A lone histidine, set on a strand among mostly hydrophobic neighbours, was the most distinctive residue of this site on the N-terminal domain of a Lachnospiraceae resolvase. The binder was a nanobody, and all structures and outcomes here came from computed predictions of the interface, with no affinity measured.

Target sequence: MEQKIFRMNNEQQVEGKETRVPKGQGVIFIKTRMSDNKIHDLVSEMKAVAEETNVDVVDVIVDEFASHDIDRDDISRLSEWMENSRVGIIFVKSITDITDDDEDLEKFIERAMYFDMIIVDFTNHVIIAPYVPEGDVE

Starting nanobody: QVQLVESGGGLVQPGGSLRLSCAASRSLDGSTVVGWYRQAPGKERESVASHFTERFIFYADSVKGRFTISRDNAKNTVYLQMNSLKPEDTAVYYCTTFNLLTYRQSWGQGTQVTVSS

Co-folded model of the target and the binder:
Amino acid sequence: MEQKIFRMNNEQQVEGKETRVPKGQGVIFIKTRMSDNKIHDLVSEMKAVAEETNVDVVDVIVDEFASHDIDRDDISRLSEWMENSRVGIIFVKSITDITDDDEDLEKFIERAMYFDMIIVDFTNHVIIAPYVPEGDVE
Amino acid sequence: QVQLVESGGGLVQPGGSLRLSCAASRSLDGSTVVGWYRQAPGKERESVASHFTERFIFYADSVKGRFTISRDNAKNTVYLQMNSLKPEDTAVYYCTTFNLLTYRQSWGQGTQVTVSS
Repeated sequence: MEQKIFRMNNEQQVEGKETRVPKGQGVIFIKTRMSDNKIHDLVSEMKAVAEETNVDVVDVIVDEFASHDIDRDDISRLSEWMENSRVGIIFVKSITDITDDDEDLEKFIERAMYFDMIIVDFTNHVIIAPYVPEGDVE
Repeated sequence: QVQLVESGGGLVQPGGSLRLSCAASRSLDGSTVVGWYRQAPGKERESVASHFTERFIFYADSVKGRFTISRDNAKNTVYLQMNSLKPEDTAVYYCTTFNLLTYRQSWGQGTQVTVSS
């Protein structure tokens, strides 16, 4: 199932919030069993893309466990970044690195959108964001 | 607000080429991801190509090797060179931008590409 840019109409949820500071900070999340050298190469490439787009990478989470369970420690670490309001972008190798269970992945994405996170999928070049296109809804 | 205006669409025979242009109303900075999507009748809008940086450019499998996305920041313009066109490339093509720092997304009105004998 292909991921799409989700359209969210949360204007009432935004009302009363502080004006958001543009978030120029991101976190890299990778689930992999690659060698240390290959991991370094992948992380360096992801950091280079972040730097070239003016995003400061503040953490790199490499999950080397076999489990895809949504409640594993590396996902908890990622969730803390989402919830502390200090980052705005999650770079993943693939969105299925989060979990391979469709229902759990959907819930994770909904939670990420609640915290106004952008998810960038390096494999599929998909951006998932809590953004309403400019102009009226048709 | 950023306005995007696509041009360059039209009717072309199979095997032909077209170059789509997307003019932006203001500067596209380095935090702006640009892309081309298309929508055929009765189908969902699908990503065709995305340009994050010169090192990170994505193409859908169906167009890889035939289409090339590029951007000219001095002209605030995004291009899609489409070669070896096939009837299944027939769709409305949309230019889009997304700024990673401001979360602003823009879509053009679309330009029709029709590949038919």

Numbering runs sequentially along each chain, without an antibody scheme. At the start, the nanobody's CDR2 loop lay against that histidine, the target's His125, and reached a target helix carrying Val49, Glu52 and Thr53. CDR3 covered the target's Ile118 and Ile127. Every swap was in the nanobody, and each mutant was compared with the parent sequence, the best design up to that point.

## Mutant 1: Ile57His + Phe58Gln

In CDR2, Ile57 grazed the target's His125 and Phe58 packed against it. Making both polar was predicted to impair binding. His57 and Gln58 kept similar contacts, but glutamine may have been a poorer partner for the histidine ring than a flat aromatic face.

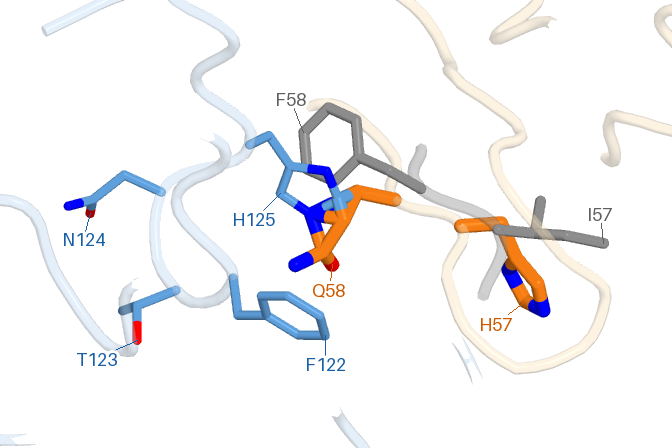
Ile57His + Phe58Gln near target Phe122 and His125, with old side chains gray, new ones orange and target residues blue. Throughout, dashed lines are the polar contacts of just the one model drawn; only those that persist from model to model count as bonds in the text.

## Mutant 2: Gly30Lys + Tyr103Arg

Gly30 in CDR1 skimmed target residues 52 to 54. Tyr103 in CDR3 hydrogen-bonded to the backbone of target Gly88 and Asp116 and packed against Asp116 and Ile118. The modelled interface improved, and this became the parent sequence. Lys30 rested on target Glu52 and Asn54, while Arg103 kept both backbone bonds. Added positive charge plausibly suited these acidic surroundings, though neither swap was isolated.

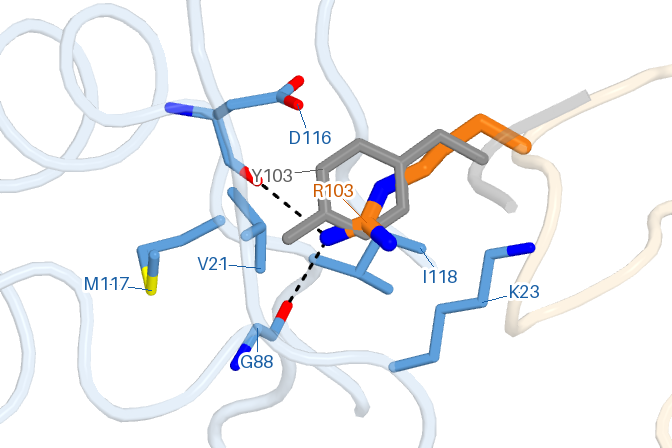
Tyr103Arg beside target Gly88, Asp116 and Ile118.

## Mutant 3: Ser31Pro + Phe56Leu

Ser31 in CDR1 bonded to the backbone of target Thr53, and Phe56 in CDR2 touched target Val49, Phe122 and His125. The pair was expected to hurt badly. The nanobody shifted, Pro31 lost the hydrogen bond, and Leu56 lost the histidine contact. Proline's rigidity and the missing aromatic ring could both have contributed.

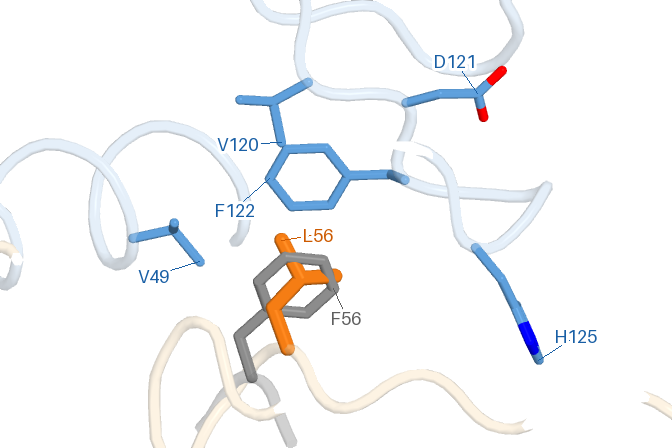
Phe56Leu among target Val49, Phe122 and His125.

## Mutant 4: Lys30Gly + Arg103Gly

These swaps removed Lys30 from target Glu52 and Asn54, and Arg103 from target Gly88, Asp116 and Ile118. Predicted binding was essentially unchanged, and the parent sequence stayed. In a shifted pose, both glycines made only glancing contact, while Ser31 regained a bond to target Asn54. The earlier gain may therefore have owed more to removing tyrosine than to adding charge.

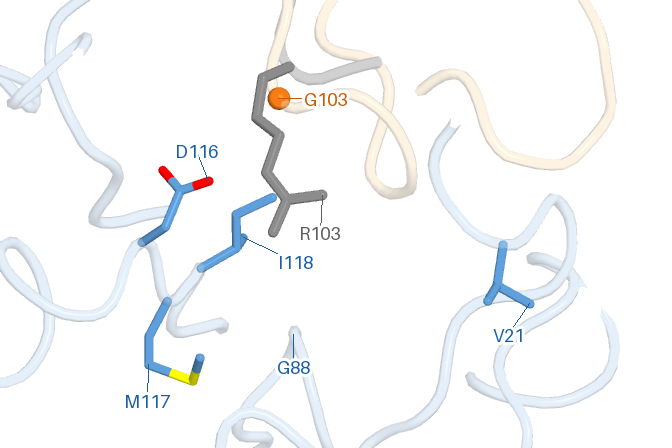
Arg103Gly near target Gly88, Asp116 and Ile118.

## Mutant 5: Ile57Gln + Phe58Gln

Ile57 and Phe58, respectively brushing and pressing on target His125, both became glutamine. The modelled interface deteriorated. Gln57 gained a backbone hydrogen bond with His125, but the pose moved and the nanobody's Arg55 lost its salt bridge to target Glu45. Both mutants carrying Gln58 pointed toward keeping the ring, although each also changed position 57.

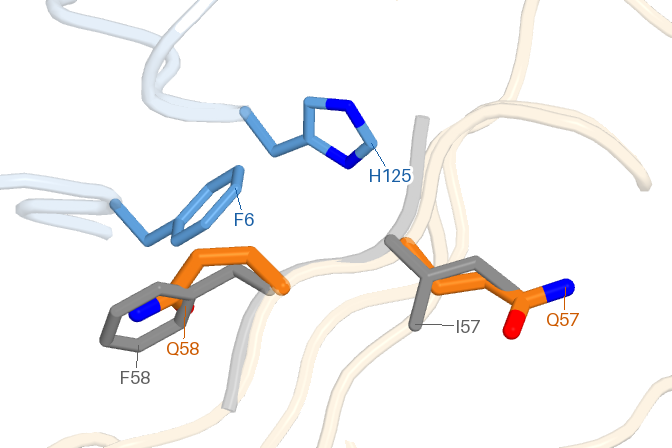
Ile57Gln + Phe58Gln near target Phe6 and His125, with the old binder laid onto the new pose.

## Mutant 6: Ser31Leu + Thr53Lys

Ser31 bonded to the backbone of target Thr53, while the nanobody's own Thr53, in CDR2, bonded to and packed against target Glu52. Replacing them was predicted to impair binding severely. No reliable docking emerged. Two larger side chains may have crowded the helix, despite lysine's complementary charge.

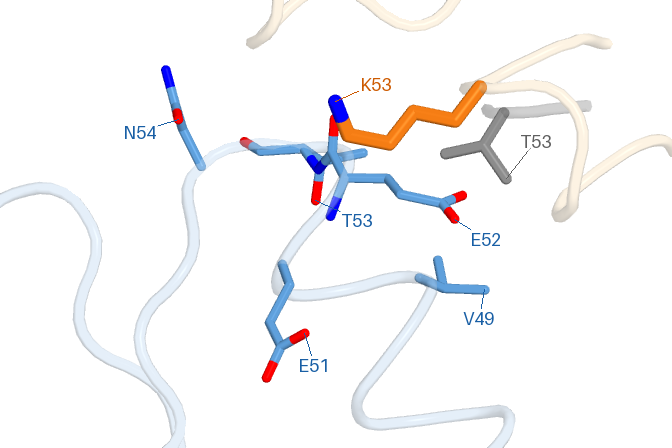
Thr53Lys near target Glu51, Glu52 and Thr53, with the mutant laid onto the earlier pose.

## Mutant 7: Lys30Gly + Leu100Arg

Lys30 lay on target Glu52 and Asn54, and Leu100 in CDR3 on target Thr53. Here the modelled interface deteriorated sharply, leaving no trustworthy pose. Since Gly30 had been tolerated in mutant 4, the likelier cause was arginine, which would bring a charge into a largely hydrophobic patch.

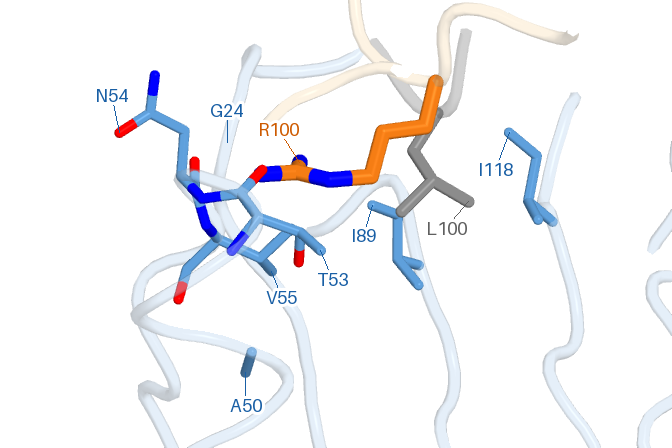
Leu100Arg near target Thr53, Val55, Ile89 and Ile118, with the mutant laid onto the earlier pose.

## Mutant 8: Glu54Asp + Leu100Ile

Glu54 in CDR2 had no lasting target contact, and Leu100 touched target Thr53. These conservative swaps were expected to help, and both entered the parent sequence. Asp54 still made no stable contact, but the nanobody resettled, with Ile100 on target Ile118 and Phe56 reaching target Val120 and Asp121. Isoleucine's branching nearer the backbone probably fitted the patch better, although Asp54 could have acted indirectly.

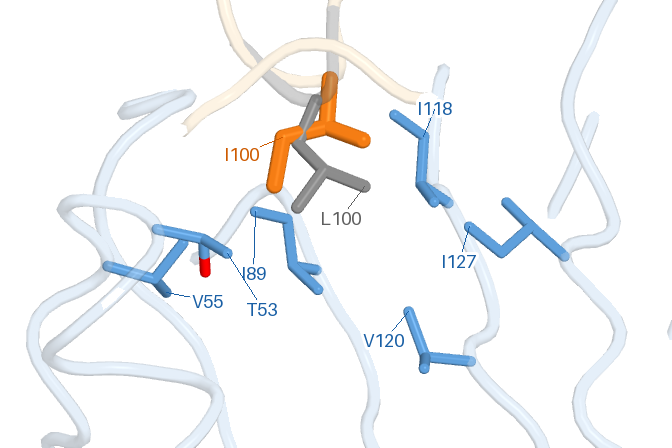
Leu100Ile among target Val55, Ile89 and Ile118.

## Mutant 9: Phe52Leu + Leu101Gly

Phe52 in CDR2 packed against target Val49, Thr53 and Ile127, while Leu101 in CDR3 only brushed residues including target Lys23, Gly24 and Val55. Trimming both was predicted to improve binding, giving a new parent sequence. The pose shifted, and Leu52 touched target Val49, Thr53 and Val120. The nanobody's Ser50 reached target Ile127, and its framework Arg45 met target Tyr131. Less bulk at either position may have allowed a closer fit.

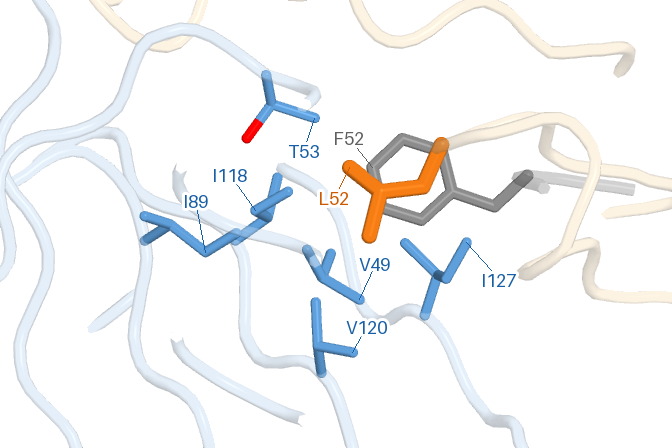
Phe52Leu among target Val49, Thr53, Val120 and Ile127.

## Mutant 10: Phe56Leu + Thr102Ile

Phe56 now sat against target Val120, Phe122, His125 and Ile127, and Thr102 in CDR3 grazed target Val21. This combination was expected to hurt. Leu56 reached only target Val49 and Phe122, and Ile102 remained peripheral. Leucine was probably too small to span the surface the ring had covered.

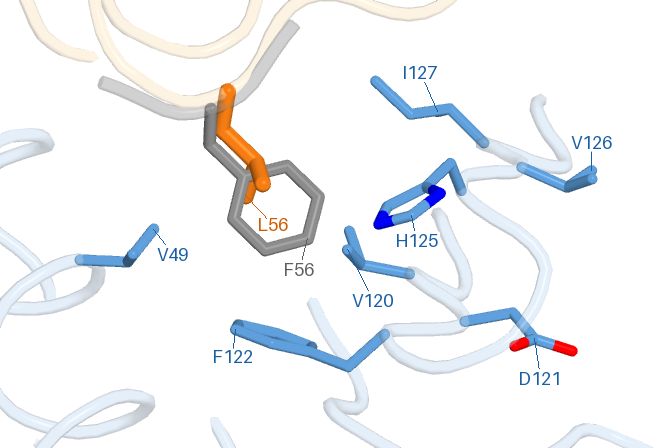
Phe56Leu beside target Val120, Phe122, His125 and Ile127.

## Mutant 11: Leu52Pro + Phe56Leu

Leu52 touched target Val49, Thr53 and Val120, next to Phe56 on the patch around target His125. Predicted binding was greatly impaired, and the nanobody could not be placed with confidence. Proline may have distorted CDR2, compounding the loss of the ring.

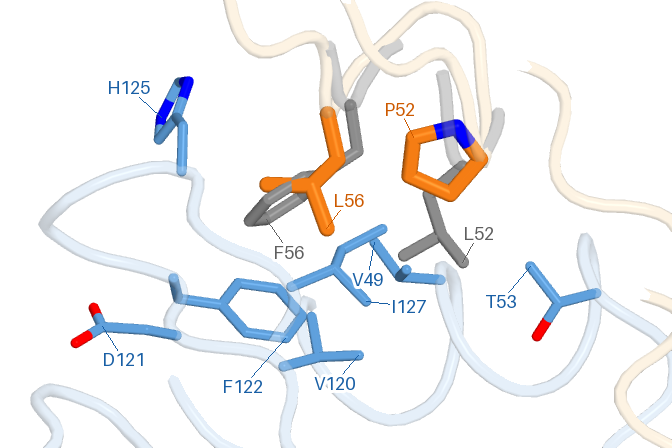
Leu52Pro + Phe56Leu near target Val49, Val120, Phe122 and His125.

## Mutant 12: Ser31Arg + Arg104Gly

Ser31 held its bond to the backbone of target Thr53, whereas Arg104 in CDR3 had no persistent partner. The modelled interface deteriorated markedly. Arg31 traded that bond for one to the backbone of target Pro22 and packed against target Val21 and Asn54, while Gly104 stayed out of contact. These contacts did not explain so large a drop, though larger residues at 31 had accompanied steep losses before.

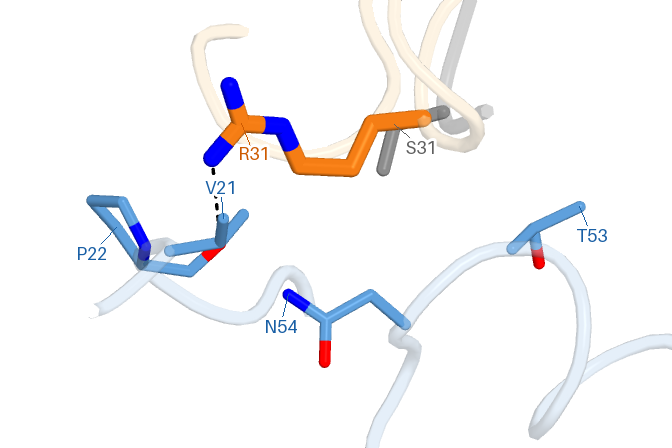
Ser31Arg near target Val21, Pro22, Thr53 and Asn54.

## Mutant 13: Phe56Leu + Phe98Leu

Phe56 covered the patch around target His125, and Phe98 in CDR3 lay across target Asp116, Met117, Ile118 and Pro130. Exchanging both for leucine was expected to hurt greatly. The pose moved, Leu56 kept only target Phe122 and His125, and Leu98 merely skimmed target Ile127 and Ala129. The drop exceeded that of mutant 10, suggesting that the ring at 98 also mattered.

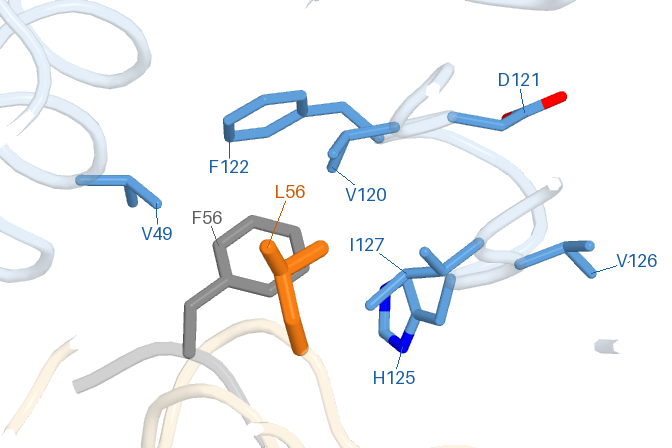
Phe56Leu among target Val120, Phe122, His125 and Ile127.

## Mutant 14: Lys30Gly + Phe56Tyr

Lys30 rested on target Thr53 and Asn54, and Phe56 on target Val120, Phe122, His125 and Ile127. These swaps were predicted to impair binding. Gly30 made little contact. Tyr56 hydrogen-bonded to target Glu45 and touched Val49, but left Val120 and Ile127. Satisfying the hydroxyl may have drawn the ring away from its hydrophobic seat, though losing the lysine could also have counted.

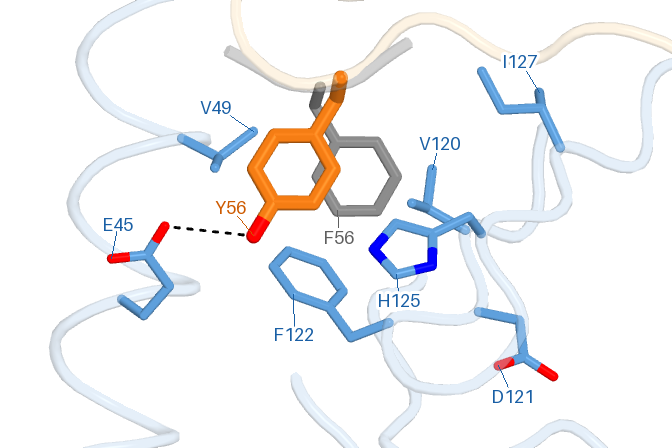
Phe56Tyr near target Glu45, Val49, Phe122 and His125.

## Mutant 15: Ser31Gly + Gln105Leu

Ser31 bonded to the backbone of target Thr53, and Gln105 in CDR3 packed against target Pro130 and Val132. The modelled interface held steady, so the parent sequence was retained. Gly31 lost the bond, and Leu105 lay on target Pro130 and Tyr131. Unless the swaps offset each other, smallness at 31 mattered more than the hydrogen bond.

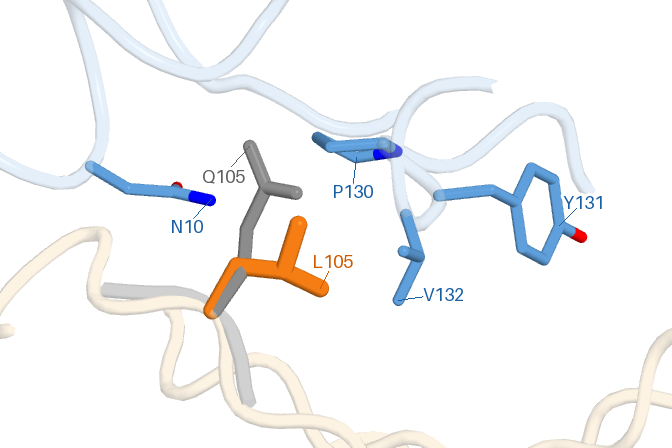
Gln105Leu beside target Pro130, Tyr131 and Val132, with the old binder laid onto the new pose.

## Mutant 16: Ile100Leu + Gln105Glu

Ile100 nestled among target Val55, Gly88, Ile89 and Ile118, with Gln105 on target Pro130 and Val132. The changes were expected to hurt. In an altered pose, Leu100 exchanged target Val55 and Gly88 for Thr53, and Glu105 lost regular contact. This fitted a preference for isoleucine, but a negative charge beside a nonpolar stretch of an acidic target was also suspect.

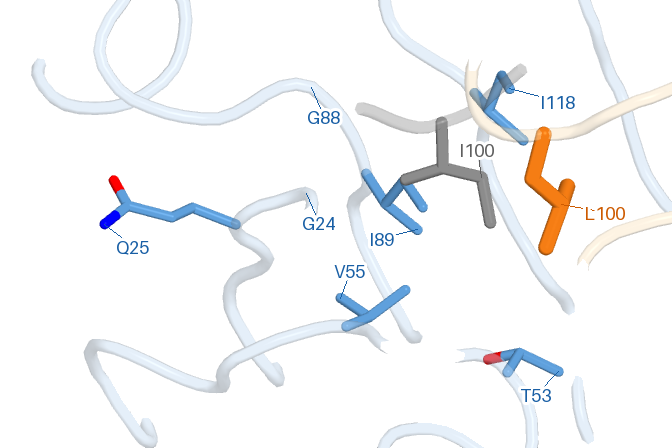
Ile100Leu among target Thr53, Val55, Ile89 and Ile118.

## Mutant 17: Leu52Val + Arg103Gln

Leu52 contacted target Val49, Thr53 and Val120. Arg103 now bonded to the backbone of target Ser85 and Phe115 and packed against Ser85, Gly88 and Asp116. A large loss of binding was predicted, with no dependable pose. Valine may have been too short to bridge helix and strand. Arg103 had seemed dispensable earlier, but could have mattered more in this pose.

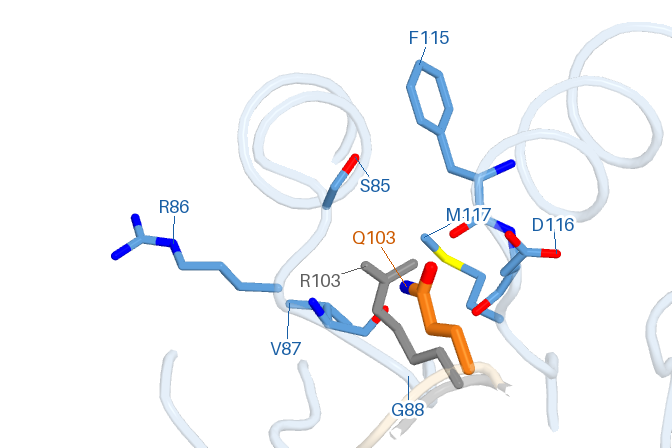
Arg103Gln near target Ser85, Gly88, Phe115 and Asp116, with the mutant laid onto the earlier pose.

## What the target wanted

The best design was mutant 9, carrying Gly30Lys + Phe52Leu + Glu54Asp + Leu100Ile + Leu101Gly + Tyr103Arg. Its interface was confidently modelled, and it was predicted to bind far better than the starting nanobody.

Final nanobody: QVQLVESGGGLVQPGGSLRLSCAASRSLDKSTVVGWYRQAPGKERESVASHLTDRFIFYADSVKGRFTISRDNAKNTVYLQMNSLKPEDTAVYYCTTFNIGTRRQSWGQGTQVTVSS

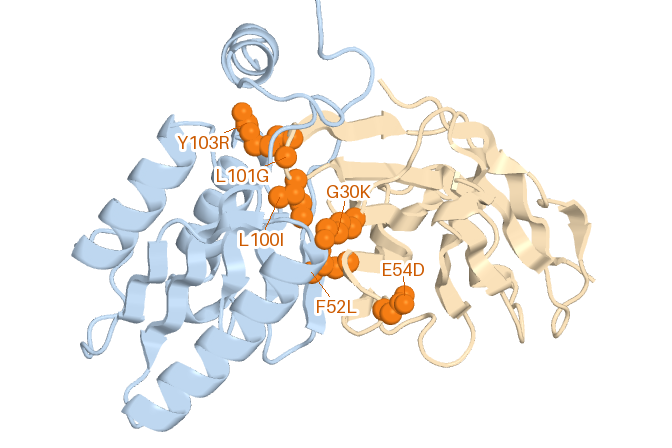
The final complex, with the target pale blue, the binder pale orange and side chains differing from the start as orange spheres.

Because swaps came in pairs, single-position preferences remained inferences. The predictions favored a well-fitted hydrophobic core: Phe56 against target Val120, Phe122, His125 and Ile127, Phe58 beside it, and Phe98 across target Ile118 and Pro130. They favored medium aliphatic side chains alongside, with Leu52 between helix and strand and Ile100 against target Val55, Ile89 and Ile118.

At the rim, they favored serine or glycine at 31 and an uncharged residue at 105. Lys30, Gly101 and Arg103 came with gains, though none was shown to be essential, and the nanobody's Arg55 kept its salt bridge to target Glu52. The predictions argued against replacing the three phenylalanines, putting proline or valine at 52, enlarging 31 or placing a charge at 100, and new hydrogen bonds did not make up for disturbed packing.